The surface this nanobody covers is a patch of helix, strand and loop on an excisionase-family DNA binding domain-containing protein from Lachnospiraceae. None of these binders has been made or tested; structures and binding effects alike are predictions.

Target: MEQIKDFEPDEIPIWNKFMLTKQKASAYSHIGLNKLEELLRNPTCTFVLYVGKKKLIKRTEFEKYILDNVEI

Starting binder: QVQLVESGGGSVQAGGSLRLSCAASGVTISDYIMGWFRQAPGKQREFVAAIAGPNDETYYADSVKGRFTITRDNAKNTMYLQMDSLKPEDTAVYYCNAEGVDDDDDDENYWGQGTQVTVSS

A model of the two together, with the target as the first chain:
Amino acid sequence: MEQIKDFEPDEIPIWNKFMLTKQKASAYSHIGLNKLEELLRNPTCTFVLYVGKKKLIKRTEFEKYILDNVEI
Amino acid sequence: QVQLVESGGGSVQAGGSLRLSCAASGVTISDYIMGWFRQAPGKQREFVAAIAGPNDETYYADSVKGRFTITRDNAKNTMYLQMDSLKPEDTAVYYCNAEGVDDDDDDENYWGQGTQVTVSS
């Protein structure tokens, strides 16, 4: 019989490597939350992923955006 | 109120296949990051696969990429994990996970009870 162990919610979720919240993306990039929200609402945004009513940021696409837009 | 019920686990020889199901009630799975995790005895829980977004974008741990396929049927509110080319190292309890993304309150994070997968050489 395999013993089932309790899971701690604060274990590093591997999907954070693929997706970011606005708060984490802001901290990571030093782009303010208001500016990020503006970018996410743009119909041409390449790094937004909708989950229900929430917007997530695709890490790889966001990093490409940052590289392309340094010194804007 | 929220319930995630895994099924489809069992024993199989190495090289074999299994398909896990996660039936959800109390949540609409298309509103969540749906995922599979696994835990072997005495080890930390590890990520296996996730599916999210309106186009069902998928994400895999390196150890299972190319062998496992996550899908979901939003009309049936059910997620699946097709596991092919199974190895003894895949032996674990597999858990279904639903994670909501909410910046301003307690995160919704739901787990099933798990289903055992055993792969013998």

Numbering runs sequentially along each chain rather than by an antibody scheme. Each round mutates the best binder so far, the parent sequence, and is judged against it. The starting binder has no reliable modelled position on the target, so its contacts are unknown.

Do p.Asp31Gly in CDR1 and p.Glu57Lys in CDR2 help or harm predicted binding?

Result: They harm it. Both remove negative charge, but the binder still finds no settled position, leaving no contacts to explain the loss.

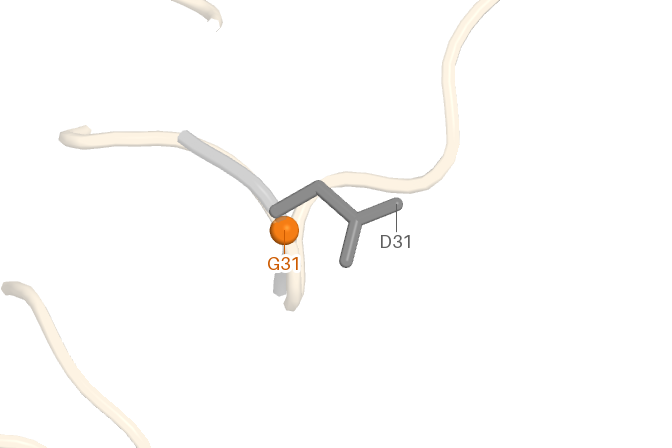
Binder p.Asp31Gly, with the old binder laid onto the new pose and no target residue near enough to draw; close-ups show old side chains gray, new ones orange and target residues blue. Here and below, any dashes link polar atoms that lie close in one sampled model; the text goes by what most predictions agree on, which may be fewer bonds.

In which direction do p.Ile33Pro in CDR1, with p.Val101Ala and p.Asp103Gly in CDR3, push predicted binding?

Result: Downward. Placement remains uncertain. Trimming hydrophobic side chains may leave less to bury against the target.

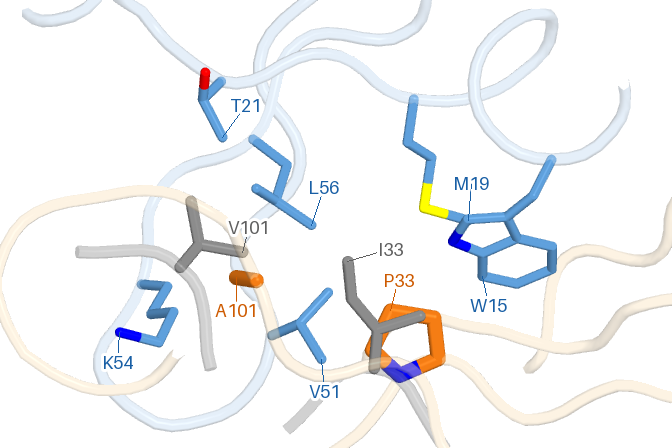
Binder p.Ile33Pro and p.Val101Ala, with target Trp15, Met19 and Val51.

What is the predicted binding consequence of p.Glu57Phe in CDR2 and p.Glu99Tyr in CDR3?

Result: None. Trading these acids for aromatic rings leaves the binder about level and still unplaced.

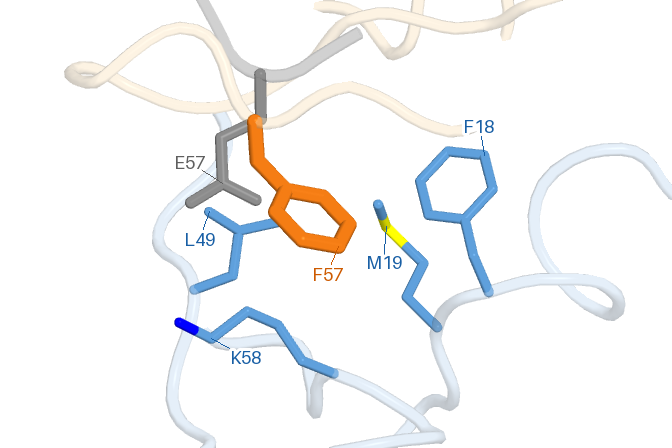
Binder p.Glu57Phe, with target Phe18, Met19, Leu49 and Lys58.

Would p.Asn97Tyr and p.Val101Ile, both in CDR3, be a step backward?

Result: No, the prediction is more like standing still. The added bulk yields no dependable pose, and the starting binder remains the parent sequence.

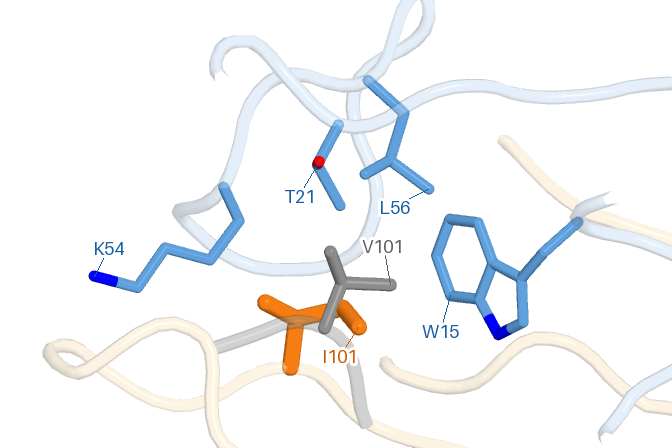
Binder p.Val101Ile, with target Trp15, Thr21, Lys54 and Leu56.

Does predicted binding get worse or better with p.Val101Leu and p.Asp107Ser in CDR3?

Result: Better, and both mutations are carried forward. The binder now takes a definite position, with Leu101 against target Trp15 and Lys54, and Ser107 grazing that tryptophan. Leucine may reach the ring better than valine, while serine removes a charge beside it; their shares cannot be separated.

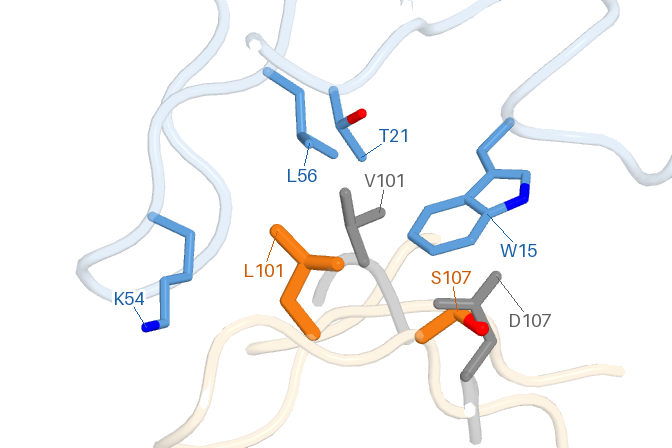
Binder p.Val101Leu and p.Asp107Ser, with target Trp15, Thr21, Lys54 and Leu56.

How does binding shift, if at all, with p.Asp31Met in CDR1 and p.Leu101Asp in CDR3? Asp31 rests against target Gly52, and Leu101 against target Trp15 and Lys54.

Result: It shifts downward in the prediction, and the pose becomes uncertain. A short, charged aspartate is probably a poor substitute for leucine against a tryptophan, though Met31 may contribute.

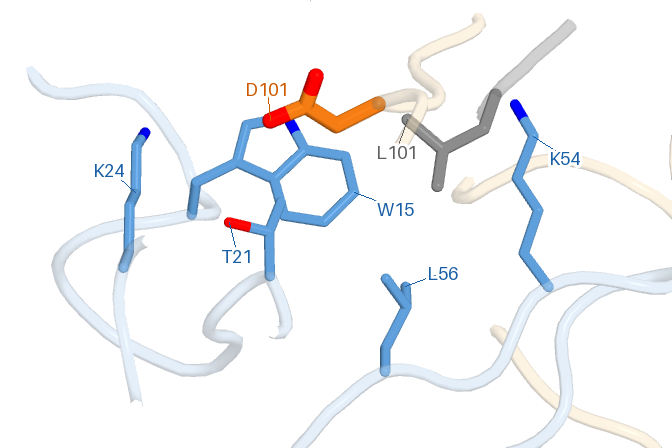
Binder p.Leu101Asp, with target Trp15, Lys54 and Leu56.

Do p.Gly53Glu in CDR2, with p.Asp103Gln and p.Asn109Arg in CDR3, help or harm? Gly53 brushes the target strand at Leu49, Tyr50 and Val51, Asp103 grazes target Lys54, and Asn109 has no consistent partner.

Result: They greatly harm predicted binding, and no reliable pose remains. Glutamate may crowd the strand, and the CDR3 mutations make the loop less acidic near a target lysine.

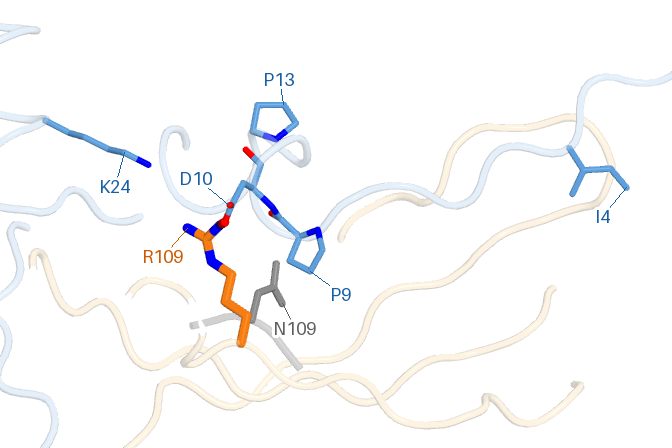
Binder p.Asn109Arg, with target Ile4, Pro9, Asp10, Pro13 and Lys24.

Which way do p.Gly53Tyr in CDR2, with p.Gly100His and p.Leu101Phe in CDR3, push binding? Gly53 skims the target strand, Gly100 skims target Trp15, and Leu101 lies against target Trp15 and Lys54.

Result: Downward, as modelled, with the binder no longer clearly placed. Each mutation adds a ring, perhaps more bulk than this close approach allows.

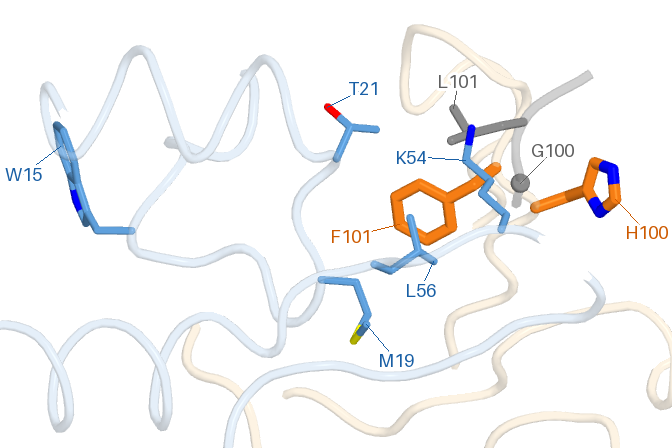
Binder p.Leu101Phe and p.Gly100His, with target Trp15, Met19 and Lys54.

In brief, what follows from p.Tyr59Gly in CDR2 and p.Leu101Asp in CDR3? Tyr59 covers target Phe18 and Met19, while Leu101 meets target Trp15 and Lys54.

Result: A steep predicted decline, with no settled pose. The fall exceeds that of the earlier Asp101 variant, suggesting that the tyrosine's hydrophobic contact matters, although that variant also differs at position 31.

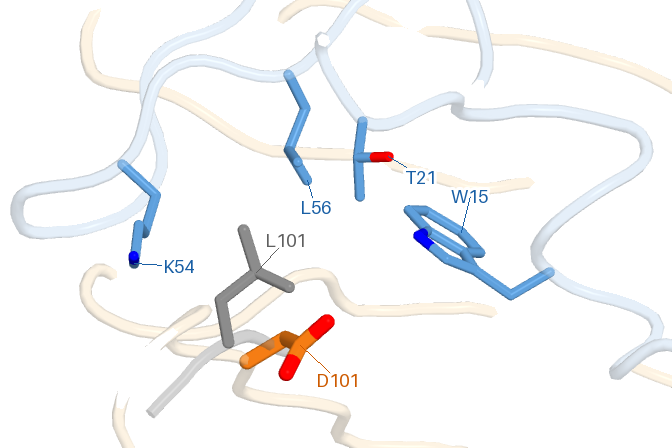
Binder p.Leu101Asp, with target Trp15, Thr21, Lys54 and Leu56.

Would p.Gly53Asp in CDR2, with p.Gly100Tyr and p.Ser107Asn in CDR3, be a step backward? Gly53 lightly touches the target strand, and the other two just reach target Trp15.

Result: Yes, predicted binding worsens sharply and the placement is lost. Small residues may be what lets these loops lie close to the target.

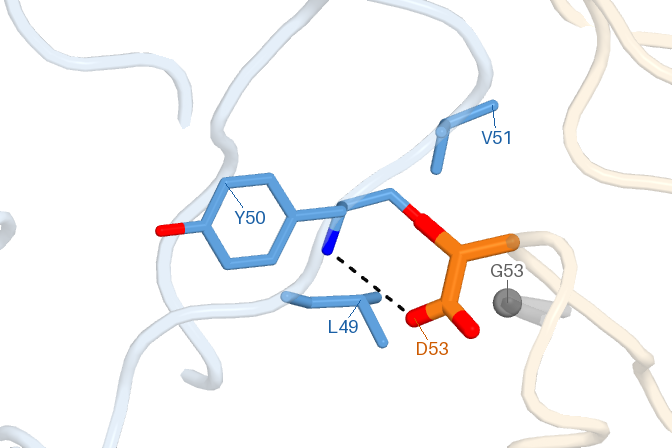
Binder p.Gly53Asp, with target Leu49, Tyr50 and Val51.

Is binding worse or better with p.Gly53Ser in CDR2 and p.Leu101Tyr and p.Tyr110Phe in CDR3? Gly53 borders the target strand, Leu101 presses on target Trp15 and Lys54, and Tyr110 makes no lasting contact.

Result: Much worse, the prediction says, without a trustworthy pose. Even serine may be too much at position 53, or a ring may fit poorly at 101; these variants cannot distinguish the two.

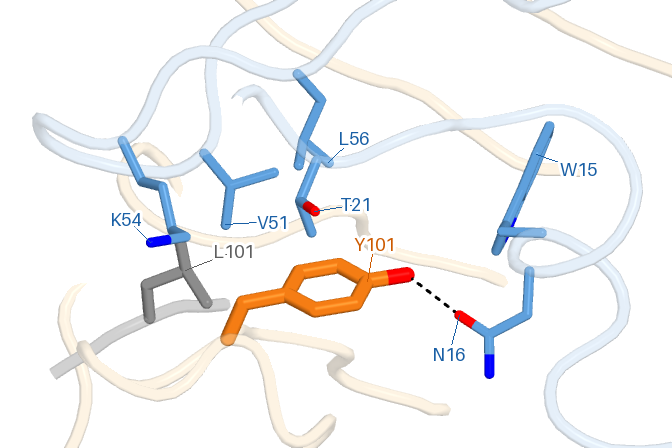
Binder p.Leu101Tyr, with target Trp15, Val51, Lys54 and Leu56.

How does binding shift with p.Gly53Gln in CDR2 and p.Asp105Glu and p.Ser107Thr in CDR3? Gly53 edges the target strand, Asp105 forms a salt bridge with target Lys54, and Ser107 brushes target Trp15.

Result: It shifts far downward in the model, leaving the position unresolved. The CDR3 mutations are conservative, so suspicion falls on Gly53, whose every replacement accompanies a loss, though never as a lone mutation.

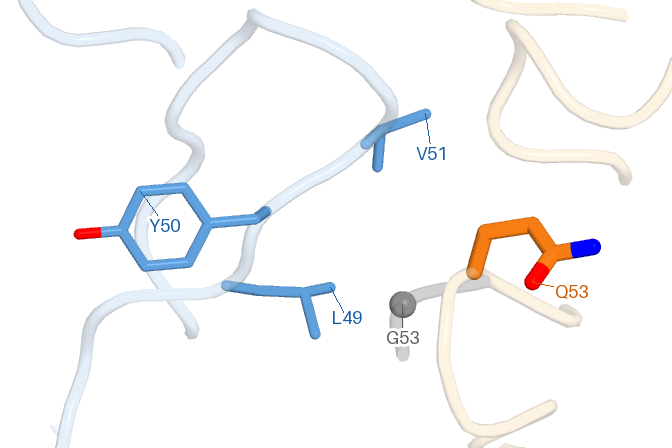
Binder p.Gly53Gln, with target Leu49, Tyr50 and Val51.

Do p.Ala52Leu in CDR2 and p.Asp102His in CDR3 help or harm? Ala52 grazes target Leu49 and Val51, and Asp102 hydrogen-bonds through its backbone to target Lys54.

Result: They harm predicted binding and unsettle the pose. Leucine may be too large beside the strand, and histidine gives up a negative charge near the lysine.

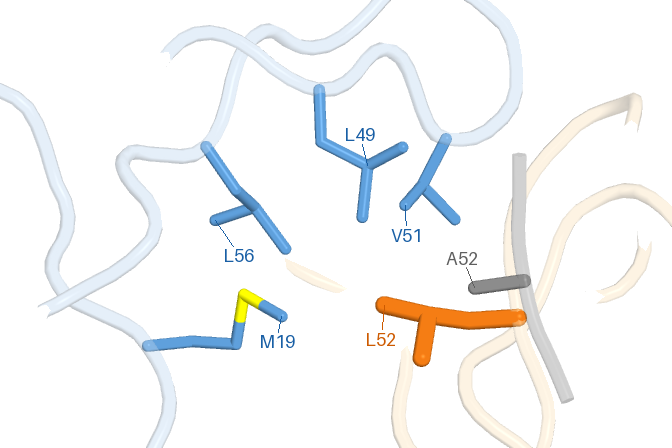
Binder p.Ala52Leu, with target Met19, Leu49, Val51 and Leu56.

In which direction do p.Ser30Leu in CDR1 and p.Glu99Thr in CDR3 push binding? Ser30 just reaches target Gly52, and Glu99 lies against target Ile14.

Result: Strongly upward in the prediction, and both join the parent sequence. Thr99 sits against target Trp15 and hydrogen-bonds to it, while Leu30 only brushes target Val51 and Gly52. A compact, uncharged hydroxyl side chain plausibly suits this hydrophobic spot better than glutamate.

The pose also shifts. Binder Asp103 gains hydrogen bonds to target Thr21 and the backbone of Gln23. Binder Asp102 trades its backbone hydrogen bond to target Lys54 for packing against it, and binder Asp105 loses its salt bridge. Neither mutation can claim sole credit.

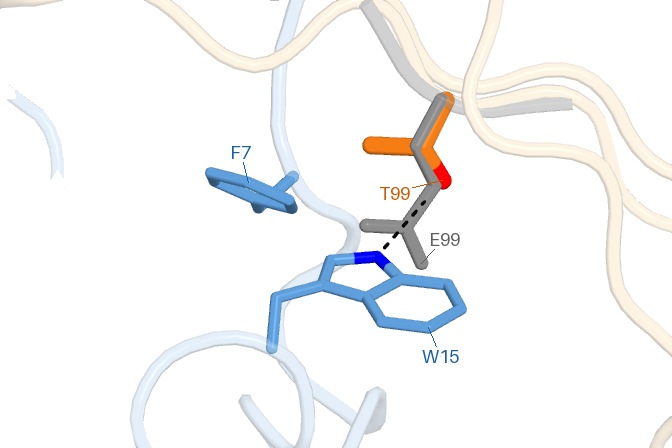
Binder p.Glu99Thr, with the old binder laid onto the new pose, and target Phe7 and Trp15.

What is the consequence of p.Leu30Thr and p.Tyr32Gln in CDR1? Both old residues lightly touch target Val51, and Leu30 also grazes target Gly52.

Result: Decline, as computed. Thr30 brushes only target Gly52, and Gln32 still skims target Val51. The binder moves, losing the packing of its Asp102 on target Lys54 and the bond from its Asp103 to target Thr21. The larger, more hydrophobic originals may help position CDR3 indirectly.

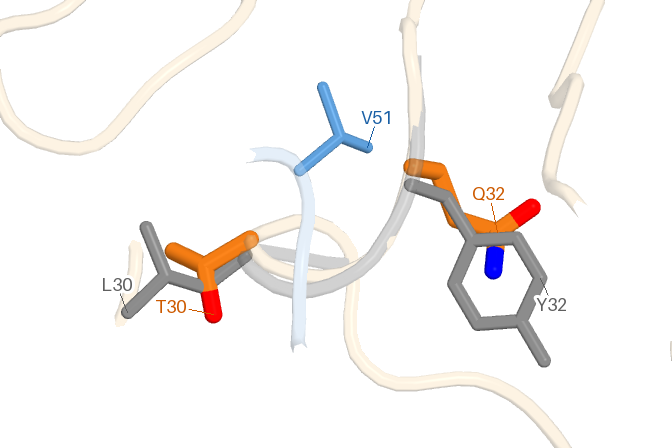
Binder p.Leu30Thr and p.Tyr32Gln, with target Val51.

Would p.Asp31Tyr in CDR1, with p.Asp103Gly and p.Tyr110His in CDR3, be a step backward? Asp31 rests on target Gly52, Asp103 contacts and hydrogen-bonds to target Thr21 and Gln23, and Tyr110 has no regular partner.

Result: Yes, predicted binding worsens greatly. Gly103 merely grazes target Lys54, Tyr31 skims target Val51 and Gly52, and His110 finds no steady contact. In the shifted pose, binder Leu101 leaves target Trp15 for Lys54, and binder Asp102 stops packing on that lysine. Losing the carboxylate at 103 probably unmoors the loop.

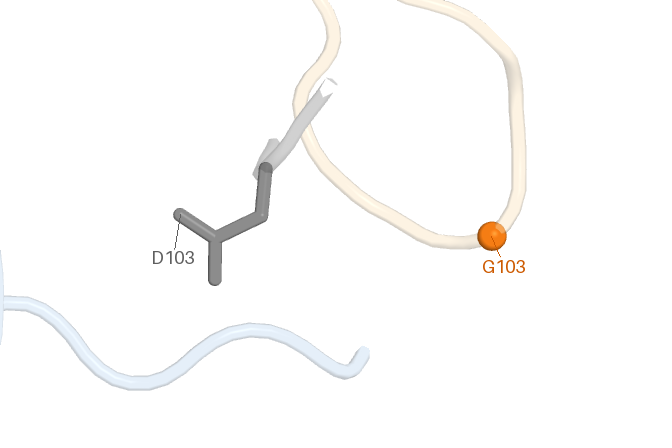
Binder p.Asp103Gly, with the old binder laid onto the new pose and no target residue near enough to draw.

Does binding get worse or better with p.Ile33Asn in CDR1 and p.Thr99Val in CDR3? Ile33 nestles against target Trp15 and Met19, and Thr99 touches and hydrogen-bonds to that tryptophan.

Result: Far worse, by prediction, and the binder loses its defined position. Valine has threonine's shape without its hydroxyl, while asparagine puts a polar group on a hydrophobic patch. Either could undermine the hold on target Trp15.

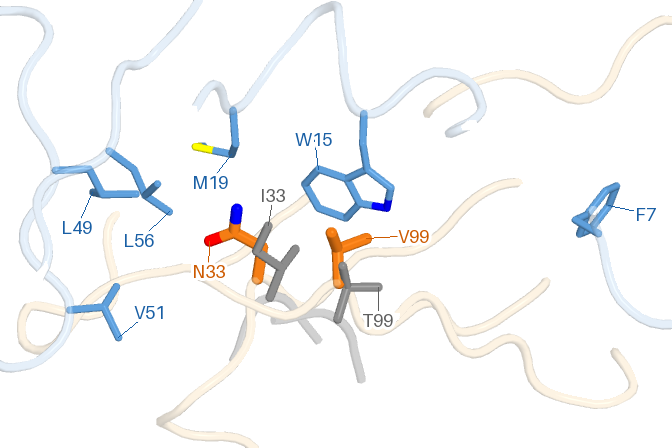
Binder p.Ile33Asn and p.Thr99Val, with target Trp15, Met19 and Val51.

How does binding shift with p.Ala52Thr, p.Pro54Asp and p.Glu57Val in CDR2? Ala52 brushes target Leu49 and Val51, Pro54 leans on target Tyr50, and Glu57 forms a salt bridge with target Lys58.

Result: It shifts upward in the prediction, and all three are kept. Thr52 additionally grazes target Met19, Asp54 makes a backbone-to-backbone hydrogen bond with target Tyr50, and Val57 settles against target Leu49. The pose adjusts, bringing binder Asn109 onto target Ile12. Replacing proline frees a backbone amide, which may allow the new bond, and valine's packing may offset the lost salt bridge. No variant isolates these effects.

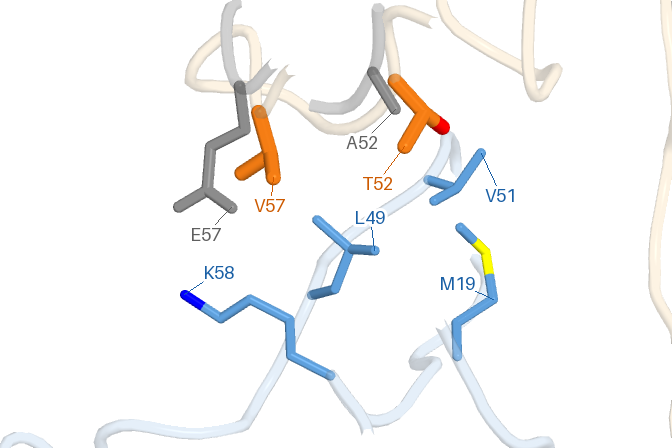
Binder p.Glu57Val and p.Ala52Thr, with target Met19, Leu49, Val51 and Lys58.

The best binder overall carries p.Ser30Leu, p.Ala52Thr, p.Pro54Asp, p.Glu57Val, p.Glu99Thr, p.Val101Leu and p.Asp107Ser. It is predicted to bind far better than the starting binder, with moderate confidence in the modelled interface.

Final binder: QVQLVESGGGSVQAGGSLRLSCAASGVTILDYIMGWFRQAPGKQREFVAAITGDNDVTYYADSVKGRFTITRDNAKNTMYLQMDSLKPEDTAVYYCNATGLDDDDDSENYWGQGTQVTVSS

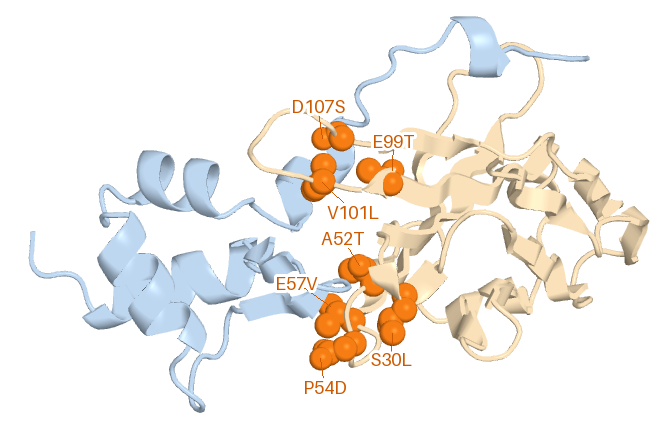
The final complex, with the target pale blue, the binder pale orange and side chains that differ from the start as orange spheres.

What does this target want from a binder?

The predictions favor hydrophobic cover around target Trp15, supplied by binder Ile33 and framework Phe37, Phe47 and Ala50, with a small hydrogen-bonding partner at Thr99. Binder Tyr59 extends that cover over target Phe18 and Met19, while binder Asn109 and Trp111 meet target Ile12. Position 101 does best with leucine, which ends up against target Met19 and Leu56.

At the polar edge, they favor binder aspartates: Asp102 forms a salt bridge with target Lys54, and Asp103 hydrogen-bonds to target Thr21 and the backbone of Lys22 and Gln23. Along the target strand, they favor compact CDR2 residues, with Thr52, Gly53, a backbone able to bond at 54 and valine at 57.

The predictions discourage replacing binder Gly53, Gly100, Asp31 or Asp103, putting charge or rings at 101, making 33 polar, stripping the ring from 59 or removing the hydroxyl at 99. Every round combines mutations, so each of these preferences is an inference.